# Nanobody mutants against the SUI1 homolog of Thermoplasma volcanium

The surface covered by the nanobody comprised helices and loops of the protein translation factor SUI1 homolog from Thermoplasma volcanium, with aromatic and methionine side chains set among charged ones. All structures were modelled, and every effect on binding is a prediction rather than a measurement.

Target sequence: MKDKNFTGMPKELQPWEGFGREAQAVKIVVDKRRYGKFVTIIEGIDPKIEDIEKIAKELKKKVASGGTVKEGRIIELQGDHRQEVKKFLEDMGFKVSVEQ

Starting nanobody (VHH, 126 residues): EVQLLESGGGLVQPGGSLRLSCAASGFTVIYSHMSWVRQAPGKGPEWVSGILPIKDTAFYADSVQGRFTISRDNSKNTLYLQMNSLRAEDTAVYYCARRERRESSSTGDTYYSVSRGQGTLVTVSS

Each mutant was built on the best design so far and ranked against it. All mutations were in the binder.

## 1. I30F+H33Q+S104D+S113T

I30 and H33 lay in CDR1, S104 and S113 in CDR3; the starting design could not be placed reliably, so their contacts were unknown. The mutations improved predicted binding and were carried forward.

F30 rested on target E58, while Q33 lay against target W16, M92 and G93 and hydrogen-bonded to the D91 backbone. D104 made no consistent contact, and T113 only grazed target T7. The contacts pointed to CDR1, but no mutation could be credited individually.

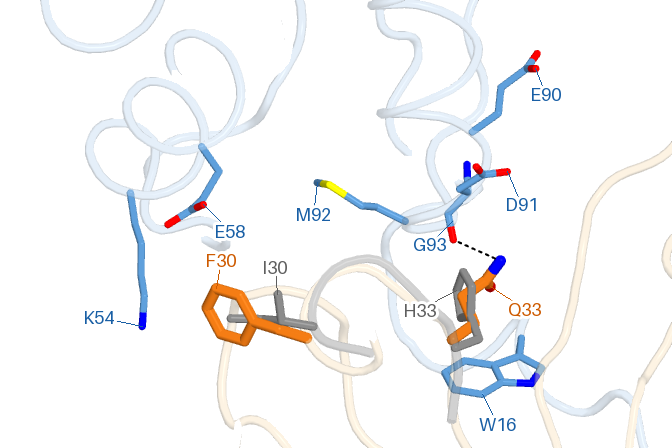
H33Q and I30F with target W16, E58, D91 and M92, showing old side chains in gray, new ones in orange and target residues in blue. These views use one predicted model apiece and draw its polar contacts as dashes; the text follows the consensus of the predictions, so the two can differ.

## 2. F59Y

F59, in CDR2, packed against target F19. With F59Y applied, predicted binding was reduced, and phenylalanine was retained.

Y59 still met target F19, but the binder moved. Its N-terminus reached target K4, while binder V37 left target M9 and binder R101 lost its salt bridge to target E90. The added hydroxyl may have suited this nonpolar contact poorly.

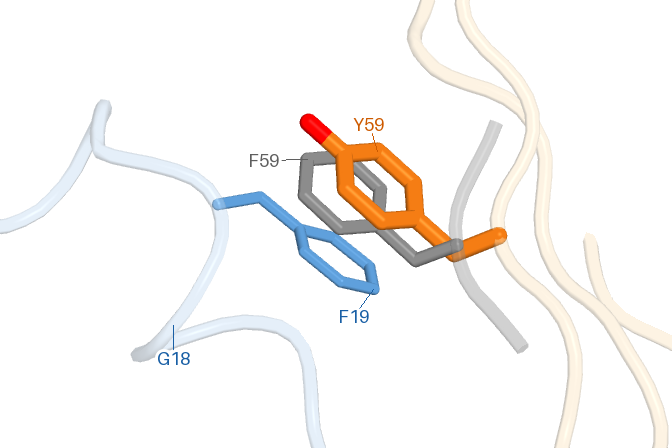
F59Y beside target G18 and F19.

## 3. K55S

K55, in CDR2, hydrogen-bonded to the backbone of target I49. The call for K55S was that predicted binding was sharply up, and it became the best design so far.

S55 sat against target E50 and hydrogen-bonded to it and to the target D51 backbone. Binder T57 took over the bond to target I49. A short hydroxyl side chain probably fitted this acidic loop more closely than a long, flexible lysine, despite the latter's complementary charge.

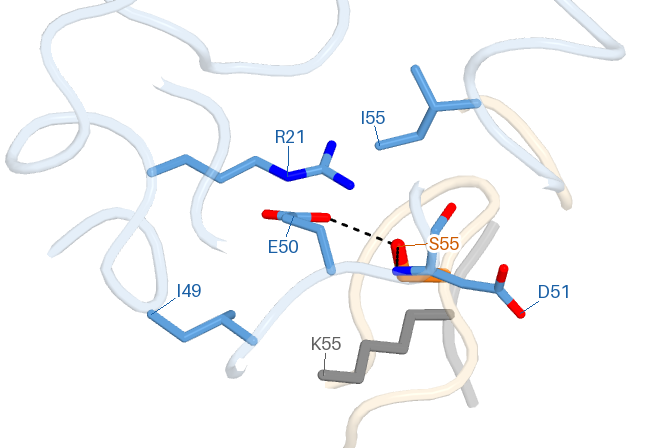
K55S with target I49, E50 and D51.

## 4. F30L+V114Y

F30 touched target E58, and V114, in CDR3, contacted target M9 and shared a backbone hydrogen bond with target G8. On assessment, the mutant was predicted to slightly outperform the best design so far, and both mutations were kept.

L30 stayed on target E58. Y114 gave up the backbone bond but spanned target M9 and Q14, and binder Y31 gained target M92. Somewhat broader packing may explain the small gain, which could not be assigned to either mutation.

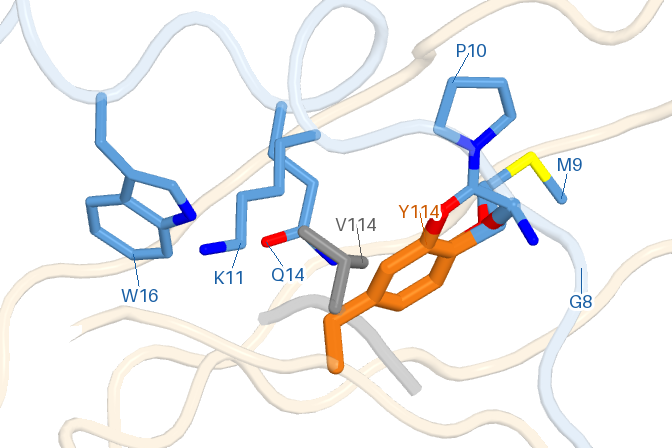
V114Y with target G8, M9 and Q14.

## 5. Q33R

Q33 lay against target W16 and M92. The computed verdict on Q33R was reduced binding, so glutamine stayed.

R33 kept contact with target W16 and hydrogen-bonded to the target backbone at W16 and F19, but no longer reached M92. In the altered pose, binder Y31, P45 and W47 lost target F88, L13 and P15, respectively. Arginine was perhaps too long to fit without disturbing the surrounding packing.

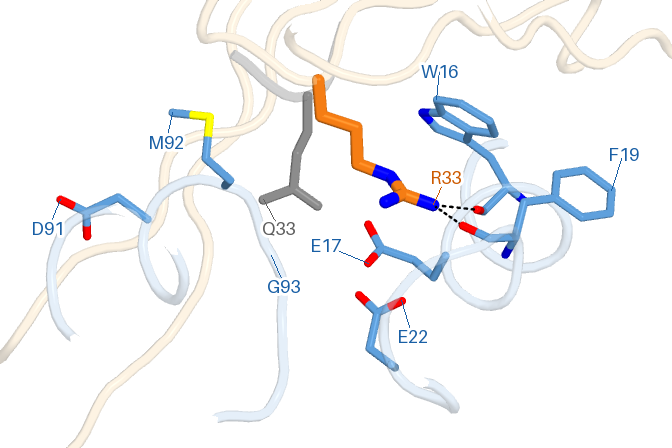
Q33R among target W16, F19 and M92.

## 6. F59V+Y114H

F59 contacted target F19, and Y114 covered target M9 and Q14. The pair weakened predicted binding and was discarded.

V59 remained on target F19; H114 touched target M9 and L13 and bonded through its backbone to target N5. Binder Y31 lost target M92, and binder P45 lost target L13. Valine may have offered the target's phenyl ring too little surface, although an effect of the histidine could not be excluded.

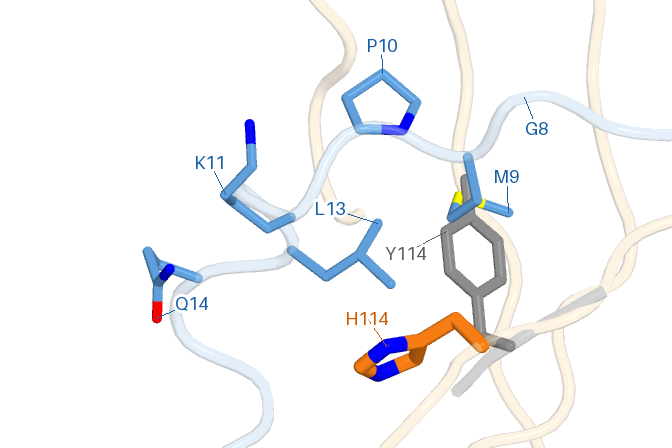
Y114H with target M9, L13 and Q14.

## 7. Y31Q+Q33D+M34W+I54D

In CDR1, Y31 hydrogen-bonded to target E58 and packed against E58, F88 and M92; Q33 met target W16 and M92; and M34 brushed target W16. I54, in CDR2, contacted target K54, I55, E58 and M92. With these mutations applied, binding was expected to be greatly reduced, and none was adopted.

The mutant had no reliable placement. Replacing hydrophobic groups with polar ones and adding negative charge near target E58 were plausible causes, but the individual effects were unresolved.

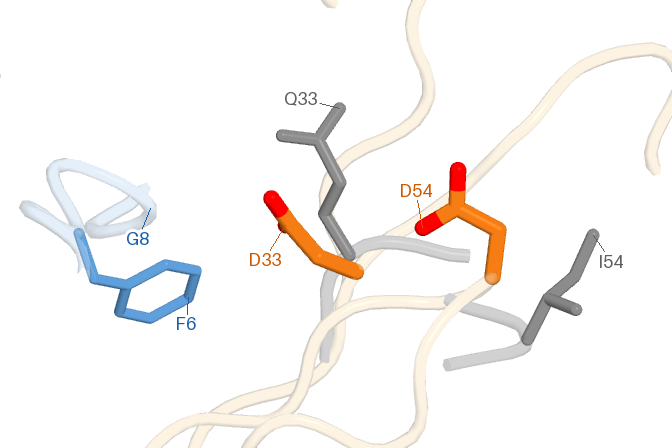
Q33D and I54D with target F6 and G8, the old binder laid onto the new pose.

## 8. A97N

A97, at the base of CDR3, had no persistent contact with the target. The prediction for A97N was that binding was flat, and alanine was retained.

N97 reached target M9, and binder Y112 gained a hydrogen bond to target E22. These and other added contacts brought no evident advantage, for reasons the model did not reveal.

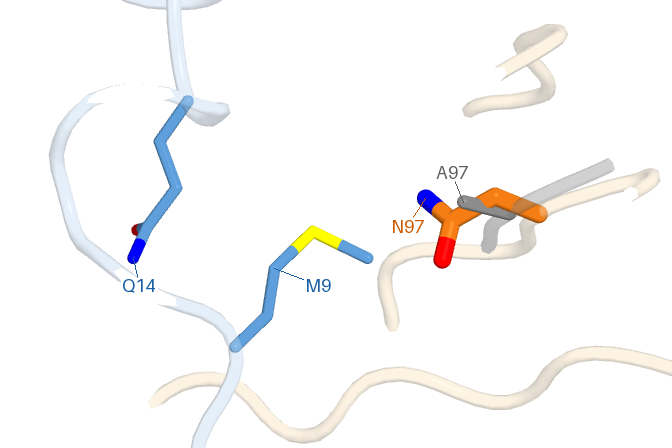
A97N near target M9 and Q14.

## 9. L30F+Q33A+L52I+F59Y

L30 touched target E58, and Q33 target W16 and M92; in CDR2, L52 touched target R21, and F59 target F19. When assessed, this mutant fell far short of the best design so far in predicted binding and was dropped.

F30 kept target E58, but the binder repositioned: A33 moved to target F19, Y59 to target W16, and I52 spanned target W16, F19 and R21. Binder Y31 lost target F88. F59Y, unfavorable alone, probably contributed, and shortening residue 33 may have compounded the loss.

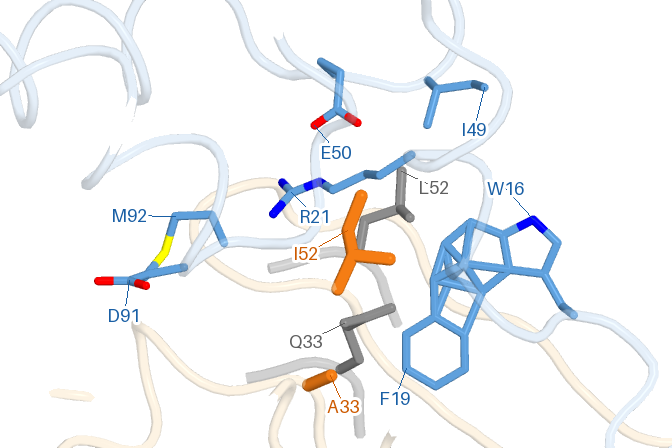
L52I and Q33A with target W16, F19, R21 and M92.

## 10. Q33H+F59Y+S105E+Y114D

Q33 met target W16 and M92, F59 target F19, and Y114 target M9 and Q14; S105, in CDR3, had no stable partner. The verdict was greatly reduced predicted binding, and the set was rejected.

In a displaced pose, H33 and Y59 hydrogen-bonded to the target backbone at M92 and F19, respectively, while E105 remained unengaged. D114 touched target F6, M9 and W16 but approached the like-charged target D3. Binder Y31 lost target F88, and binder P53 lost packing with target R21 and M92. Lost packing and repulsion may have outweighed the new bonds.

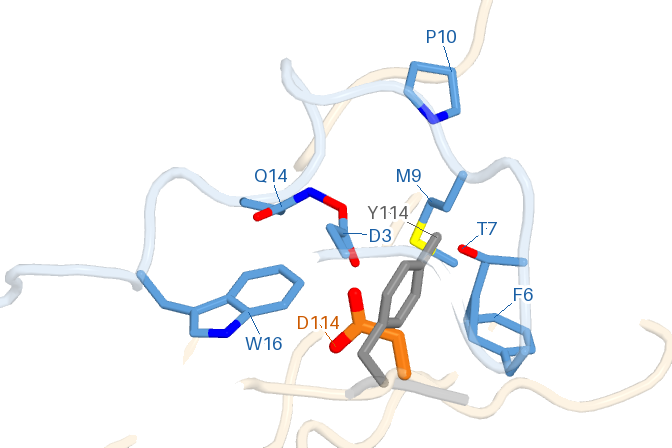
Y114D with target D3, F6, M9 and W16.

## 11. D56P

D56, in CDR2, formed a salt bridge with target K54. D56P had no appreciable effect on predicted binding and was not carried forward.

P56 only skimmed target D51 and K54, and the binder settled differently, bringing framework residues V37 and P45 onto target E12. Either the salt bridge contributed little, as is common for exposed ion pairs, or the new contacts offset its loss.

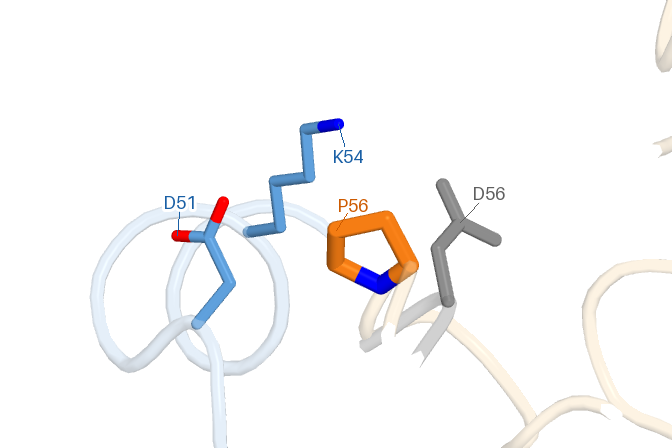
D56P beside target D51 and K54.

## 12. R99W

R99, in CDR3, lay against target W16 and formed salt bridges with target E17 and E22. With R99W in place, modelled binding was reduced, so arginine was kept.

W99 packed among target M9, L13 and W16, but the salt bridges vanished and the binder moved, separating its Y31 and Q33 from target M92. Arginine probably suited this site because it could both pack against an aromatic ring and pair with neighboring glutamates.

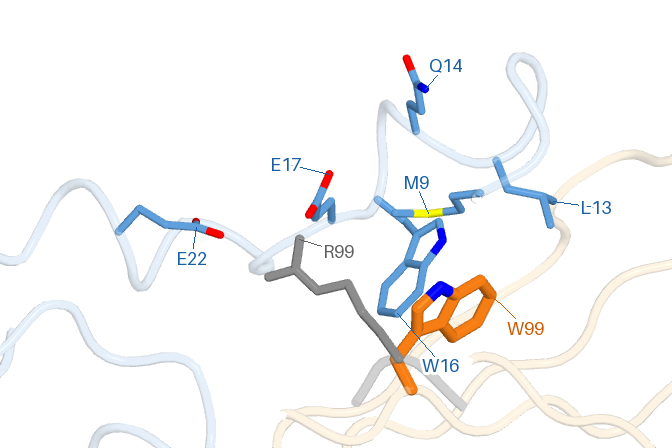
R99W with target M9, L13, W16, E17 and E22.

## 13. P53E+I54M

In CDR2, P53 contacted target R21 and M92 and hydrogen-bonded to R21 through its backbone; I54 sat among target K54, I55, E58 and M92. The call for this pair was that predicted binding was steeply down, and it was discarded.

No dependable pose was obtained. The rigid proline and branched isoleucine may have shaped the loop to fit the target helices in a way that flexible side chains could not, but neither mutation was tested alone.

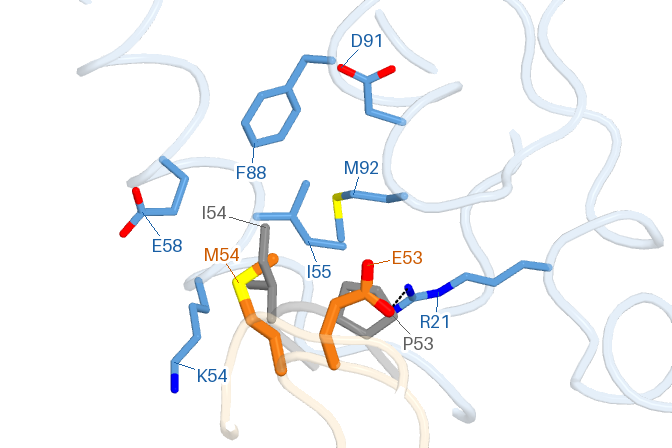
I54M and P53E with target R21, I55, E58 and M92.

## 14. Q33H+Y114V

Q33 adjoined target W16 and M92, and Y114 target M9 and Q14. On assessment, the mutant was predicted to perform like the best design so far, which remained unchanged.

H33 preserved the glutamine's partners, whereas V114 held only target Q14. The binder shifted, gaining a backbone hydrogen bond between its W47 and target E12 but losing the salt bridge from its R101 to target E90. Neither Q33 nor Y114 appeared essential in this background.

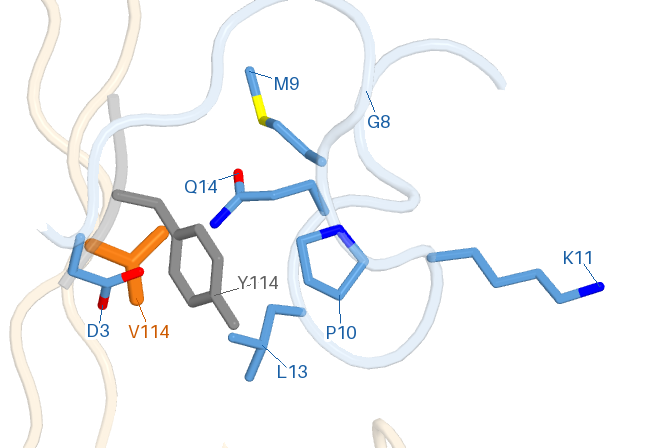
Y114V with target M9, L13 and Q14.

## 15. Y114D

Y114, which covered target M9 and Q14, was here mutated alone. The computed verdict on Y114D was essentially unchanged binding, and tyrosine stayed.

D114 contacted target N5, T7 and Q14, with backbone hydrogen bonding to T7. This target loop apparently adapted to quite different side chains, so the aspartate alone was unlikely to explain the result for mutant 10.

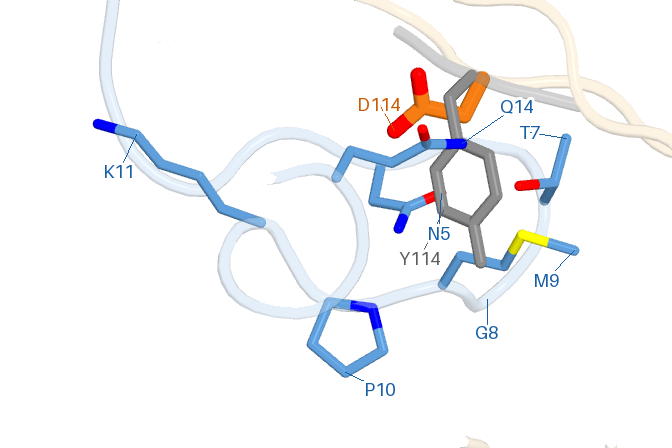
Y114D with target N5, T7 and Q14.

## 16. F59I+Y114F

F59 rested on target F19, and Y114 on target M9 and Q14. The pair made little difference to predicted binding and was not adopted.

The pose changed, with I59 against target G18 and F19 and F114 against target T7, M9 and Q14. Binder L52 replaced binder W47 on target F19. A sizeable aliphatic residue thus seemed able to stand in for phenylalanine at position 59, at least alongside F114.

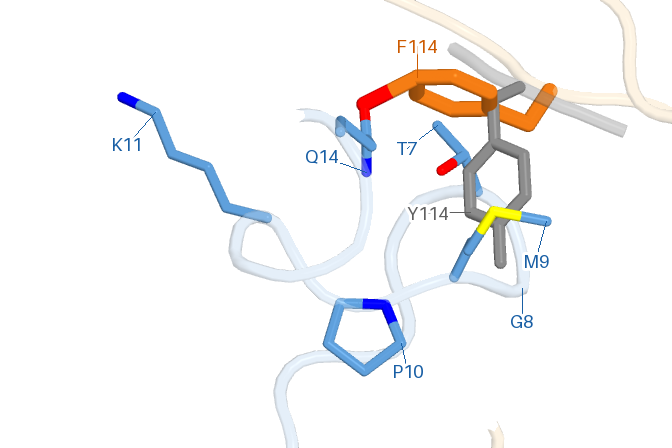
Y114F with target T7, M9 and Q14.

## Final design and interface preferences

The best design overall was mutant 4, which differed from the start by I30L+H33Q+K55S+S104D+S113T+V114Y. It had a confidently modelled interface and far better predicted binding than the starting nanobody.

Final sequence: EVQLLESGGGLVQPGGSLRLSCAASGFTVLYSQMSWVRQAPGKGPEWVSGILPISDTAFYADSVQGRFTISRDNSKNTLYLQMNSLRAEDTAVYYCARRERREDSSTGDTYYTYSRGQGTLVTVSS

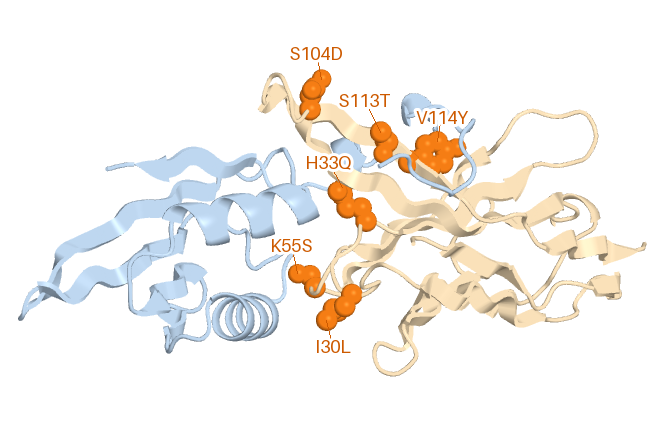
The final complex, with the target pale blue, the binder pale orange and side chains that differ from the start as orange spheres.

The predictions favored a closely fitted CDR2, most clearly a small hydrogen-bonding serine at binder position 55 against target E50 and D51. Binder Y31, P53 and I54 supplied aromatic and aliphatic packing around target M92, though their importance was inferred only from combined mutations. Positive charge suited the acidic patches: binder R99 paired with target E17 and E22, and binder R101, which was never varied, with target E90 and D91. Framework residues V37, P45 and W47 covered target M9, L13, P15 and F19.

At binder position 59 the predictions favored a sizeable nonpolar side chain, and at 33 a medium-sized polar one such as glutamine or histidine, while 56 and 114 were more permissive. They disfavored arginine at 33, lysine at 55, tyrosine at 59, tryptophan at 99, and combinations that placed acidic residues at 53 or 54.